The target is a DUF4180 domain-containing protein from Clostridium, possibly a single domain of it: MNFTYQIIPCNTGSYLDIIAAKNRIETEQHAIDLMCLCTENNTNNLCVHSQALSDQFFLLSSGSAGGILQKFVNYHIRTAIVLETGMELPVRFQEMMLEANKGNEFHFFFSKNEAEQWLMCVQGRLSHG

The starting binder is a nanobody (VHH) of 126 residues: QVQLVESGGGSVQAGGSLRLSCAASGNTLSTYVVGWFRQAPGKEREGVAALRVAVGIKYYADSVKGRFTVSLDNAKNTVYLQMNSLKPEDTALYYCAAVSSRDSGNSLDPGAYAYWGQGTQVTVSA

Predicted structure:
Amino acid sequence: MNFTYQIIPCNTGSYLDIIAAKNRIETEQHAIDLMCLCTENNTNNLCVHSQALSDQFFLLSSGSAGGILQKFVNYHIRTAIVLETGMELPVRFQEMMLEANKGNEFHFFFSKNEAEQWLMCVQGRLSHG
Amino acid sequence: QVQLVESGGGSVQAGGSLRLSCAASGNTLSTYVVGWFRQAPGKEREGVAALRVAVGIKYYADSVKGRFTVSLDNAKNTVYLQMNSLKPEDTALYYCAAVSSRDSGNSLDPGAYAYWGQGTQVTVSA
Repeated sequence: MNFTYQIIPCNTGSYLDIIAAKNRIETEQHAIDLMCLCTENNTNNLCVHSQALSDQFFLLSSGSAGGILQKFVNYHIRTAIVLETGMELPVRFQEMMLEANKGNEFHFFFSKNEAEQWLMCVQGRLSHG
Repeated sequence: QVQLVESGGGSVQAGGSLRLSCAASGNTLSTYVVGWFRQAPGKEREGVAALRVAVGIKYYADSVKGRFTVSLDNAKNTVYLQMNSLKPEDTALYYCAAVSSRDSGNSLDPGAYAYWGQGTQVTVSA
């Protein structure tokens, strides 16, 4: 799978920033490919822009989001997902987002800056203290 | 590969409502993102609302959120923009646009769209 990506340095590490994906991220195999890319770049921190995700990711009944995100959780990949401005998600997806954002394993944001702060805040725990 | 025809524009007083229609032919809209755009004289064309048809995801500009609603009638292959609580600032030429979901970019960016209608005028008087 071909990703358009960059490695962004943090205070004590880095994160992988997925800007686009040619065939759009949809399946558990795509999640495995992303985990391999994280390993190759010595990071467990991932940022994915919604433009890189398949439409199926946002349809909870498809199982796409569940399969992908569970894979990242199981392999300890902290994942920020940056949603397009103005996007109104289906109610069930919104409920899942609200629950996810209470945890620390994956988070949804409407702003790259907020996503970066969350990823760097986990890295910044070391700078805090 | 898709042709778009807007209709439903007109003149209304502030606080009024209009429903714009975007009828598509040549292909079904099921794999498209359909956007509504507007351009007032002397201003840039701006995104108003959009619908990612396959999954029902909607997008709204902040200036219209809560007042405008985008929807689809599959049987008629037509997307609607219901405009409520209209303000003089909503006066513009309104365009419907479409792009395949596979080729889509930012949903409210006119540059991300491939197929365009000719526009329908909406005029809101004080």

Residues are numbered sequentially along each chain, not by an antibody scheme. All structures and binding effects here are computational predictions rather than laboratory measurements.

The site on the target includes the helical residues Gln51, Asp55 and Gln56 and the loop residues Arg24, Leu53, Leu59 and Glu84 through Glu88. It offers acidic side chains, one basic side chain and some hydrophobic surface.

At the start, the binder's CDR2 residue Arg52 forms a salt bridge with target Asp55, while Val55, Ile57 and Tyr59 provide packing. Binder Lys58 and the framework residue Tyr60 make backbone-to-backbone hydrogen bonds with target Glu88 and Gly86, respectively. CDR3 reaches target Arg24 and Glu84. Each candidate is built on, and compared with, the best design so far, which we call the template.

Engineered into the starting binder, Y59F/S101R/S107D tightens predicted binding. In CDR2, Phe59 lacks tyrosine's hydroxyl and still rests against target Glu84 and Met87, though no longer Gly86. In CDR3, Arg101 finds no steady partner, and Asp107 gives up the hydrogen bonds that serine made to target Glu84. Binder Lys58 gains packing against target Glu88, but the contacts do not readily explain the improvement, and no single substitution can be credited. All three enter the template.

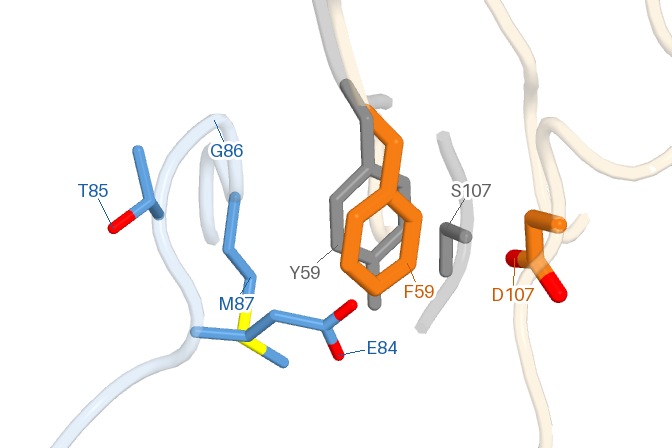
Y59F and S107D near target Glu84 to Met87, with old side chains in gray, new ones in orange and target residues in blue. In every panel, a dashed line is a polar contact in that particular model; the text counts only contacts that most of the models share.

Next is G56N/K58R/S104I. Predicted verdict: a loss. Binder positions 56 and 104 only graze the target, before and after. Arg58 keeps the backbone hydrogen bond to target Glu88, which needs no particular side chain, but loses lysine's packing there. Binder Arg52 also stops packing against target Asp55. This looser fit may account for the loss, and the template is unchanged.

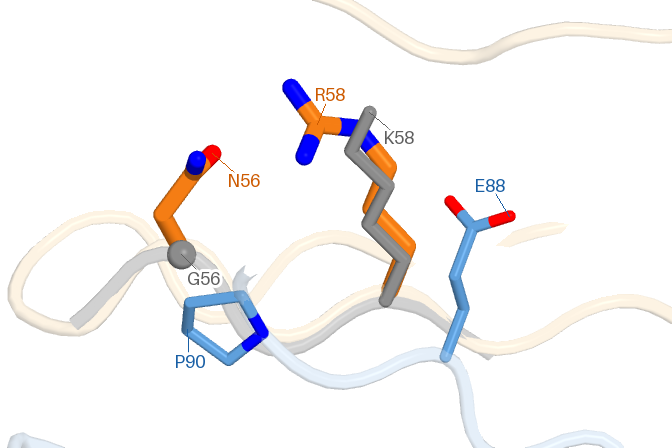
K58R and G56N near target Glu88 and Pro90.

With I57K/K58T, predicted affinity falls sharply. The candidate has no reliable bound arrangement, so we can reason only from the template. There, binder Ile57 nestles against target Asp55, Phe58, Met87 and Leu89. A charged lysine plausibly suits this largely hydrophobic patch poorly, although the threonine next door may also contribute.

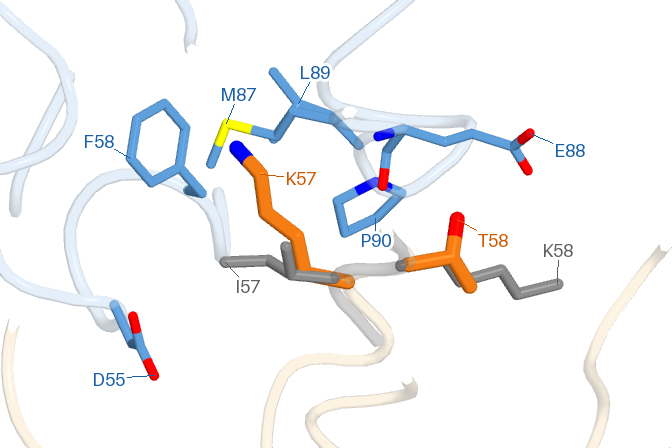
I57K and K58T laid onto the template's pose, near target Asp55, Phe58 and Met87 to Pro90.

Introducing V55M/R102Y/D103W greatly weakens predicted binding, and the complex cannot be modelled with confidence. In the template, binder Val55 touches target Asp55 and Leu59, Asp103 has a backbone hydrogen bond to target Arg24, and Arg102 has no stable contact. Two new aromatic rings could reshape CDR3, but their effect cannot be separated from the methionine's.

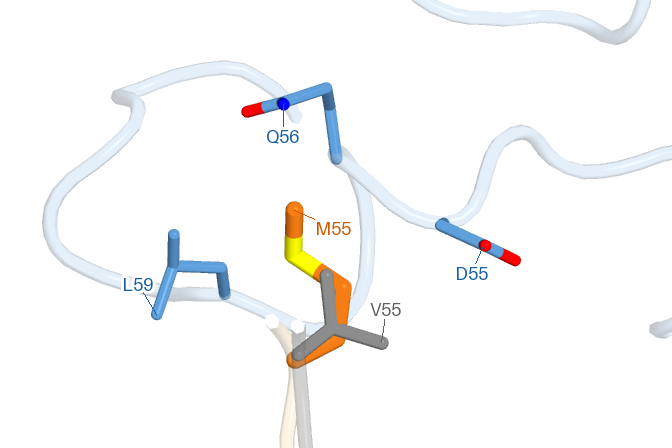
V55M near target Asp55, Gln56 and Leu59.

Now take V55Y. Predicted verdict: a gain. The binder's tyrosine retains valine's contacts with target Asp55 and Leu59 and extends to Gln56. Because this substitution comes alone, it earns the credit, probably through a broad ring covering more of the helix surface. Tyr55 is carried forward.

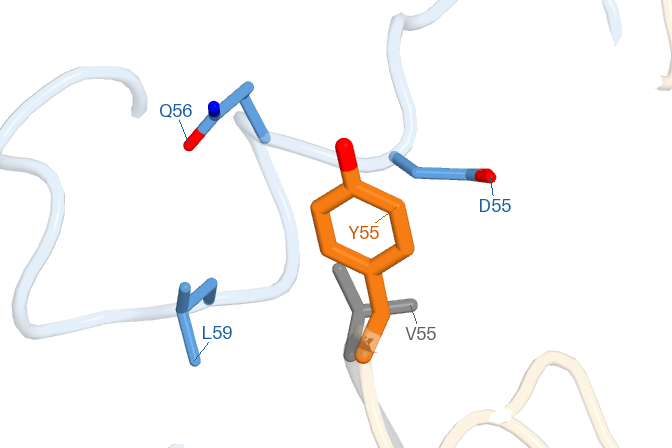
V55Y beside target Asp55, Gln56 and Leu59.

With R52I/F59Y/S104I, expected affinity drops steeply, and no dependable pose emerges. Isoleucine cannot replace the salt bridge from binder Arg52 to target Asp55, making it a natural suspect. However, the candidate also restores a hydroxyl to the ring at 59, beside target Glu84 and Met87, and enlarges residue 104 near target Arg24.

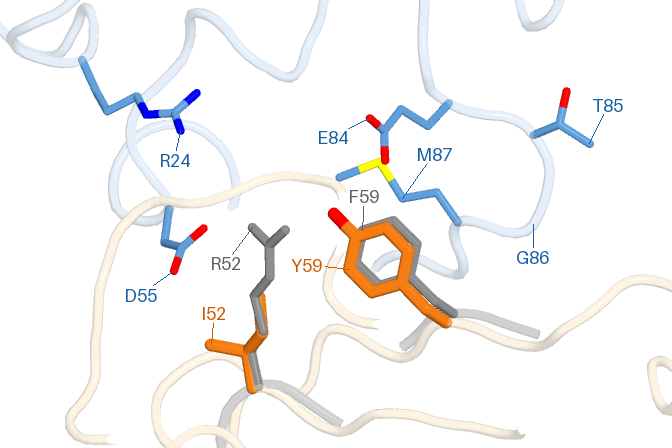
F59Y and R52I near target Arg24, Asp55 and Glu84 to Met87.

Placed in the template alone, R52Y greatly loosens predicted binding, again leaving the pose uncertain. This isolates binder position 52. Tyrosine offers bulk and a hydrogen-bonding group but no positive charge, so we infer that pairing with the carboxylate of target Asp55 matters.

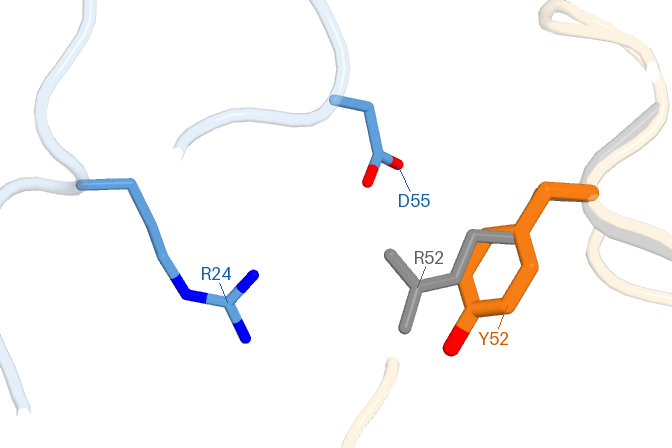
R52Y laid onto the template's pose, near target Arg24 and Asp55.

Consider I57L/D103Q. Predicted verdict: a large loss, with no trustworthy pose. Leucine is as hydrophobic as isoleucine but branches farther from the backbone, which may alter the fit against target Phe58, Met87 and Leu89. Alternatively, glutamine at 103 may disturb the stretch of CDR3 whose backbone bonds to target Arg24. Either could be responsible.

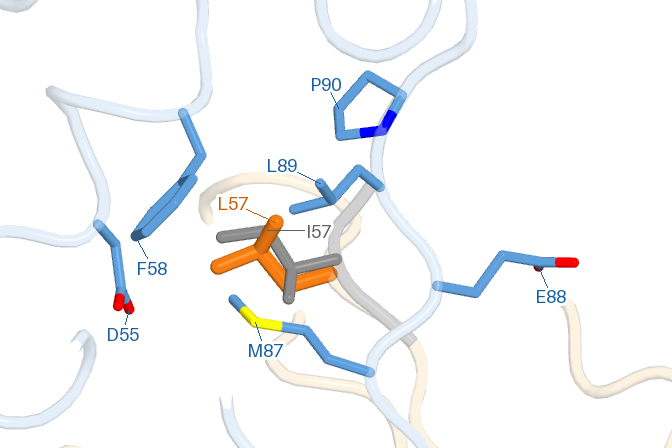
I57L near target Asp55, Phe58 and Met87 to Pro90.

With R102S/N106Y, predicted affinity rises. Binder Asn106 only brushed target Glu84, whereas Tyr106 lies against both Glu84 and Gln51. Ser102 lightly touches target Arg24, replacing an arginine with no steady partner.

The pose also shifts. Binder Tyr55 gains a hydrogen bond to target Gln56, Phe59 reaches target Gly86, and the Arg101 backbone bonds to target Arg24. In exchange, binder Ile57 leaves target Phe58 and Leu89, and Lys58 loses its packing on target Glu88. The new ring is an appealing explanation, but the gain belongs to the pair, and both join the template.

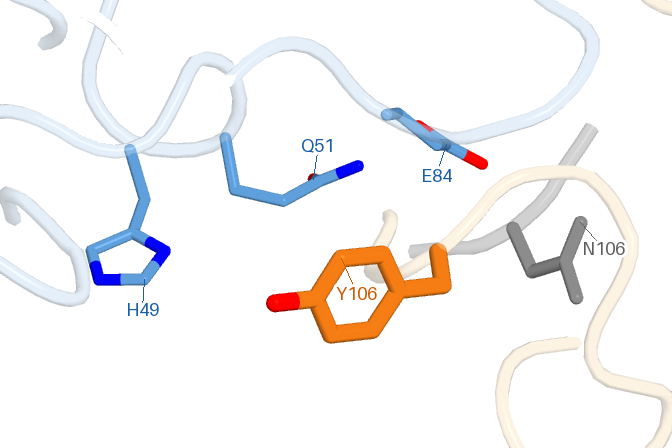
N106Y near target His49, Gln51 and Glu84.

Built into this template, R52N/I57P/K58L severely weakens predicted binding, and the binder cannot be placed confidently. Binder Arg52 now forms salt bridges with both target Asp55 and Glu84, which neutral asparagine cannot do. Proline replaces the isoleucine lying on target Asp55 and Met87, and it may distort the neighbouring backbone that bonds to target Glu88.

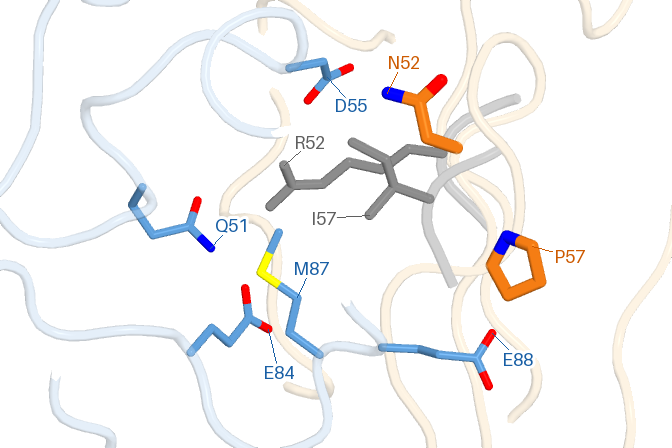
I57P and R52N laid onto the template's pose, near target Gln51, Asp55, Glu84, Met87 and Glu88.

Next comes Y55D. Predicted verdict: a large loss, without a credible pose. The substitution removes the binder ring that covers target Asp55, Gln56 and Leu59, along with its hydrogen bond to Gln56. It also puts a negative charge near the target's own Asp55. Lost packing and repulsion probably both contribute.

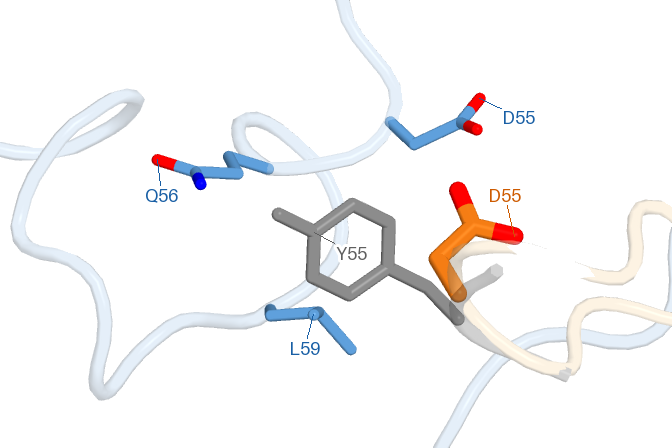
Y55D laid onto the template's pose, near target Asp55, Gln56 and Leu59.

With G105I/L108I, computed affinity falls a long way. Binder Gly105 had a backbone hydrogen bond to target Gln51, and Leu108 skimmed target Glu84 and Thr85. Neither isoleucine makes a steady contact. Binder Arg52 loses its bridge to target Glu84 and Arg101 lets go of target Arg24, despite some added CDR2 packing. Glycine may allow a loop shape that a branched residue resists, though it is not tested alone.

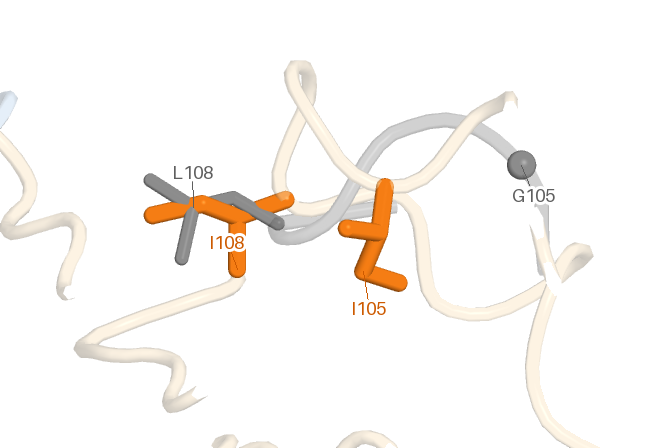
G105I and L108I, with the old binder laid onto the new pose and no target residue close enough to draw.

Engineered into the template, F59Y/D107S greatly loosens predicted binding. Both substitutions restore starting residues. Binder Tyr59 touches the same target residues as phenylalanine. Ser107 keeps the backbone hydrogen bond to target Glu84 and removes a close pairing of negative charges, but loses the packing there. The bridge from binder Arg52 to target Glu84 and the bond from Arg101 to target Arg24 also disappear. Relieving an apparent repulsion is thus no guarantee of improvement, and at least one of Phe59 and Asp107 seems to support the wider arrangement.

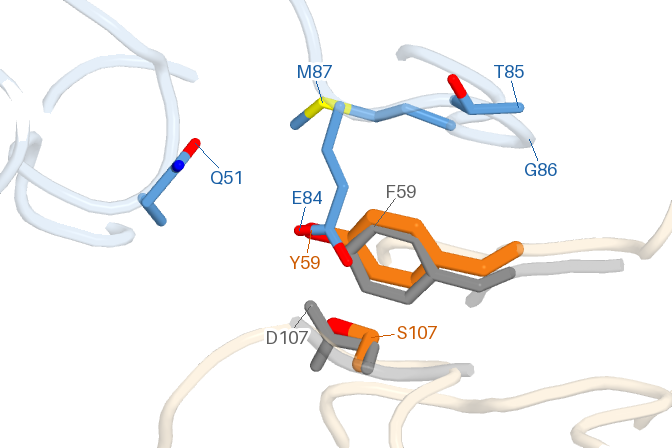
F59Y and D107S near target Gln51 and Glu84 to Met87.

Take S100R/Y106V. Predicted verdict: a loss. Binder position 100 has no steady contact with either side chain. Val106 hardly reaches target Glu84 and misses Gln51, while binder Arg101 loses its backbone bond to target Arg24. This fits the idea that valine is too short to do the tyrosine's job, although Arg100 could act indirectly.

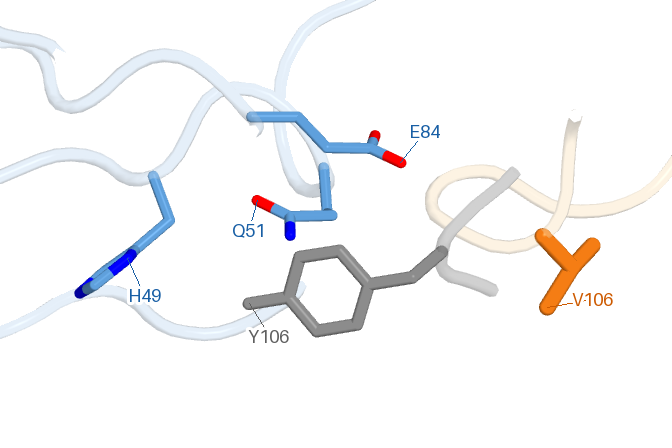
Y106V near target His49, Gln51 and Glu84.

With K58R/S102N, predicted affinity declines steeply. Binder Arg58 preserves the backbone bond to target Glu88, Asn102 loses only a glancing contact with target Arg24, and Ile57 even regains target Phe58. These small changes do not explain so large a loss.

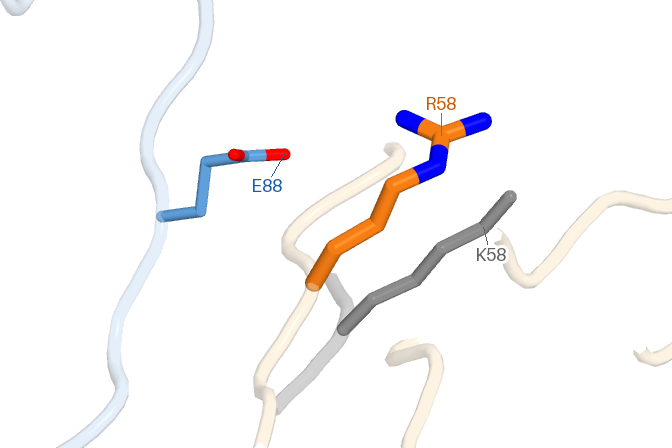
K58R beside target Glu88.

Introducing Y55F/F59V/Y106W greatly weakens predicted binding. Binder Phe55 keeps tyrosine's packing but has no hydroxyl to bond with target Gln56. Val59 retains just a light touch on target Gly86, losing Glu84 and Met87. Trp106 makes no steady contact, so a larger ring does not ensure more packing. Binder Arg52 also loses its bridge to target Glu84. With three positions losing contacts together, we cannot apportion the effect.

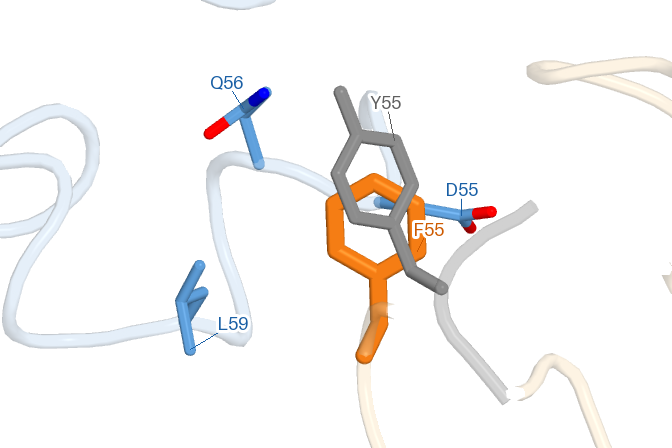
Y55F beside target Asp55, Gln56 and Leu59.

The best design overall carries V55Y/Y59F/S101R/R102S/N106Y/S107D. It is predicted to bind far better than the starting nanobody, with a confidently modelled interface. Its sequence is: QVQLVESGGGSVQAGGSLRLSCAASGNTLSTYVVGWFRQAPGKEREGVAALRVAYGIKFYADSVKGRFTVSLDNAKNTVYLQMNSLKPEDTALYYCAAVSRSDSGYDLDPGAYAYWGQGTQVTVSA

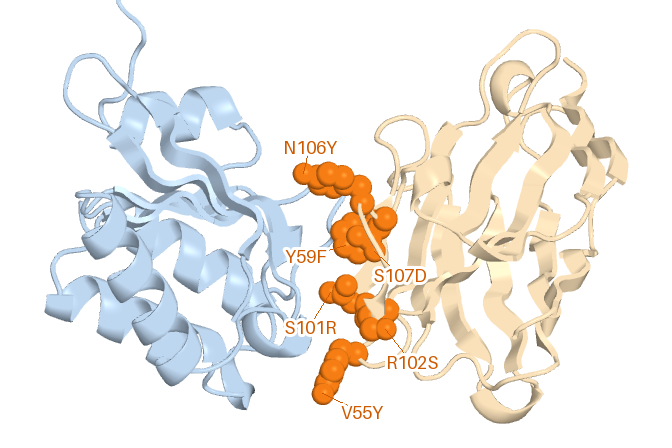
The whole final complex, with the target in pale blue, the binder in pale orange and side chains that differ from the start as orange spheres.

What does this target want from a binder? The predictions most clearly favor two CDR2 residues, both tested singly: a positively charged Arg52 pairing with target Asp55 and Glu84, and an aromatic Tyr55 lying across target Asp55, Gln56 and Leu59. With evidence only from combined substitutions, they also favor hydrophobic Ile57 and Phe59 against target Met87, and lysine at 58. The backbone of binder residues 58 and 60 pairs with target Glu88 and Gly86.

In CDR3, the favored arrangement has Tyr106 against target Gln51 and Glu84, a flexible Gly105 bonding to Gln51, Asp107 bonding through its backbone to Glu84, and a small serine at 102. Binder Arg101 and Ser104 hydrogen-bond to target Arg24, and Arg101 also forms a salt bridge with target Asp55.

The predictions argue against removing the charge at binder position 52 or placing an acid at 55. More tentatively, they discourage replacing Ile57, shrinking the rings at 59 and 106, or adding bulk at 102 through 105. Even conservative swaps appear in candidates with large predicted losses, so chemical similarity alone is a poor guide at this site.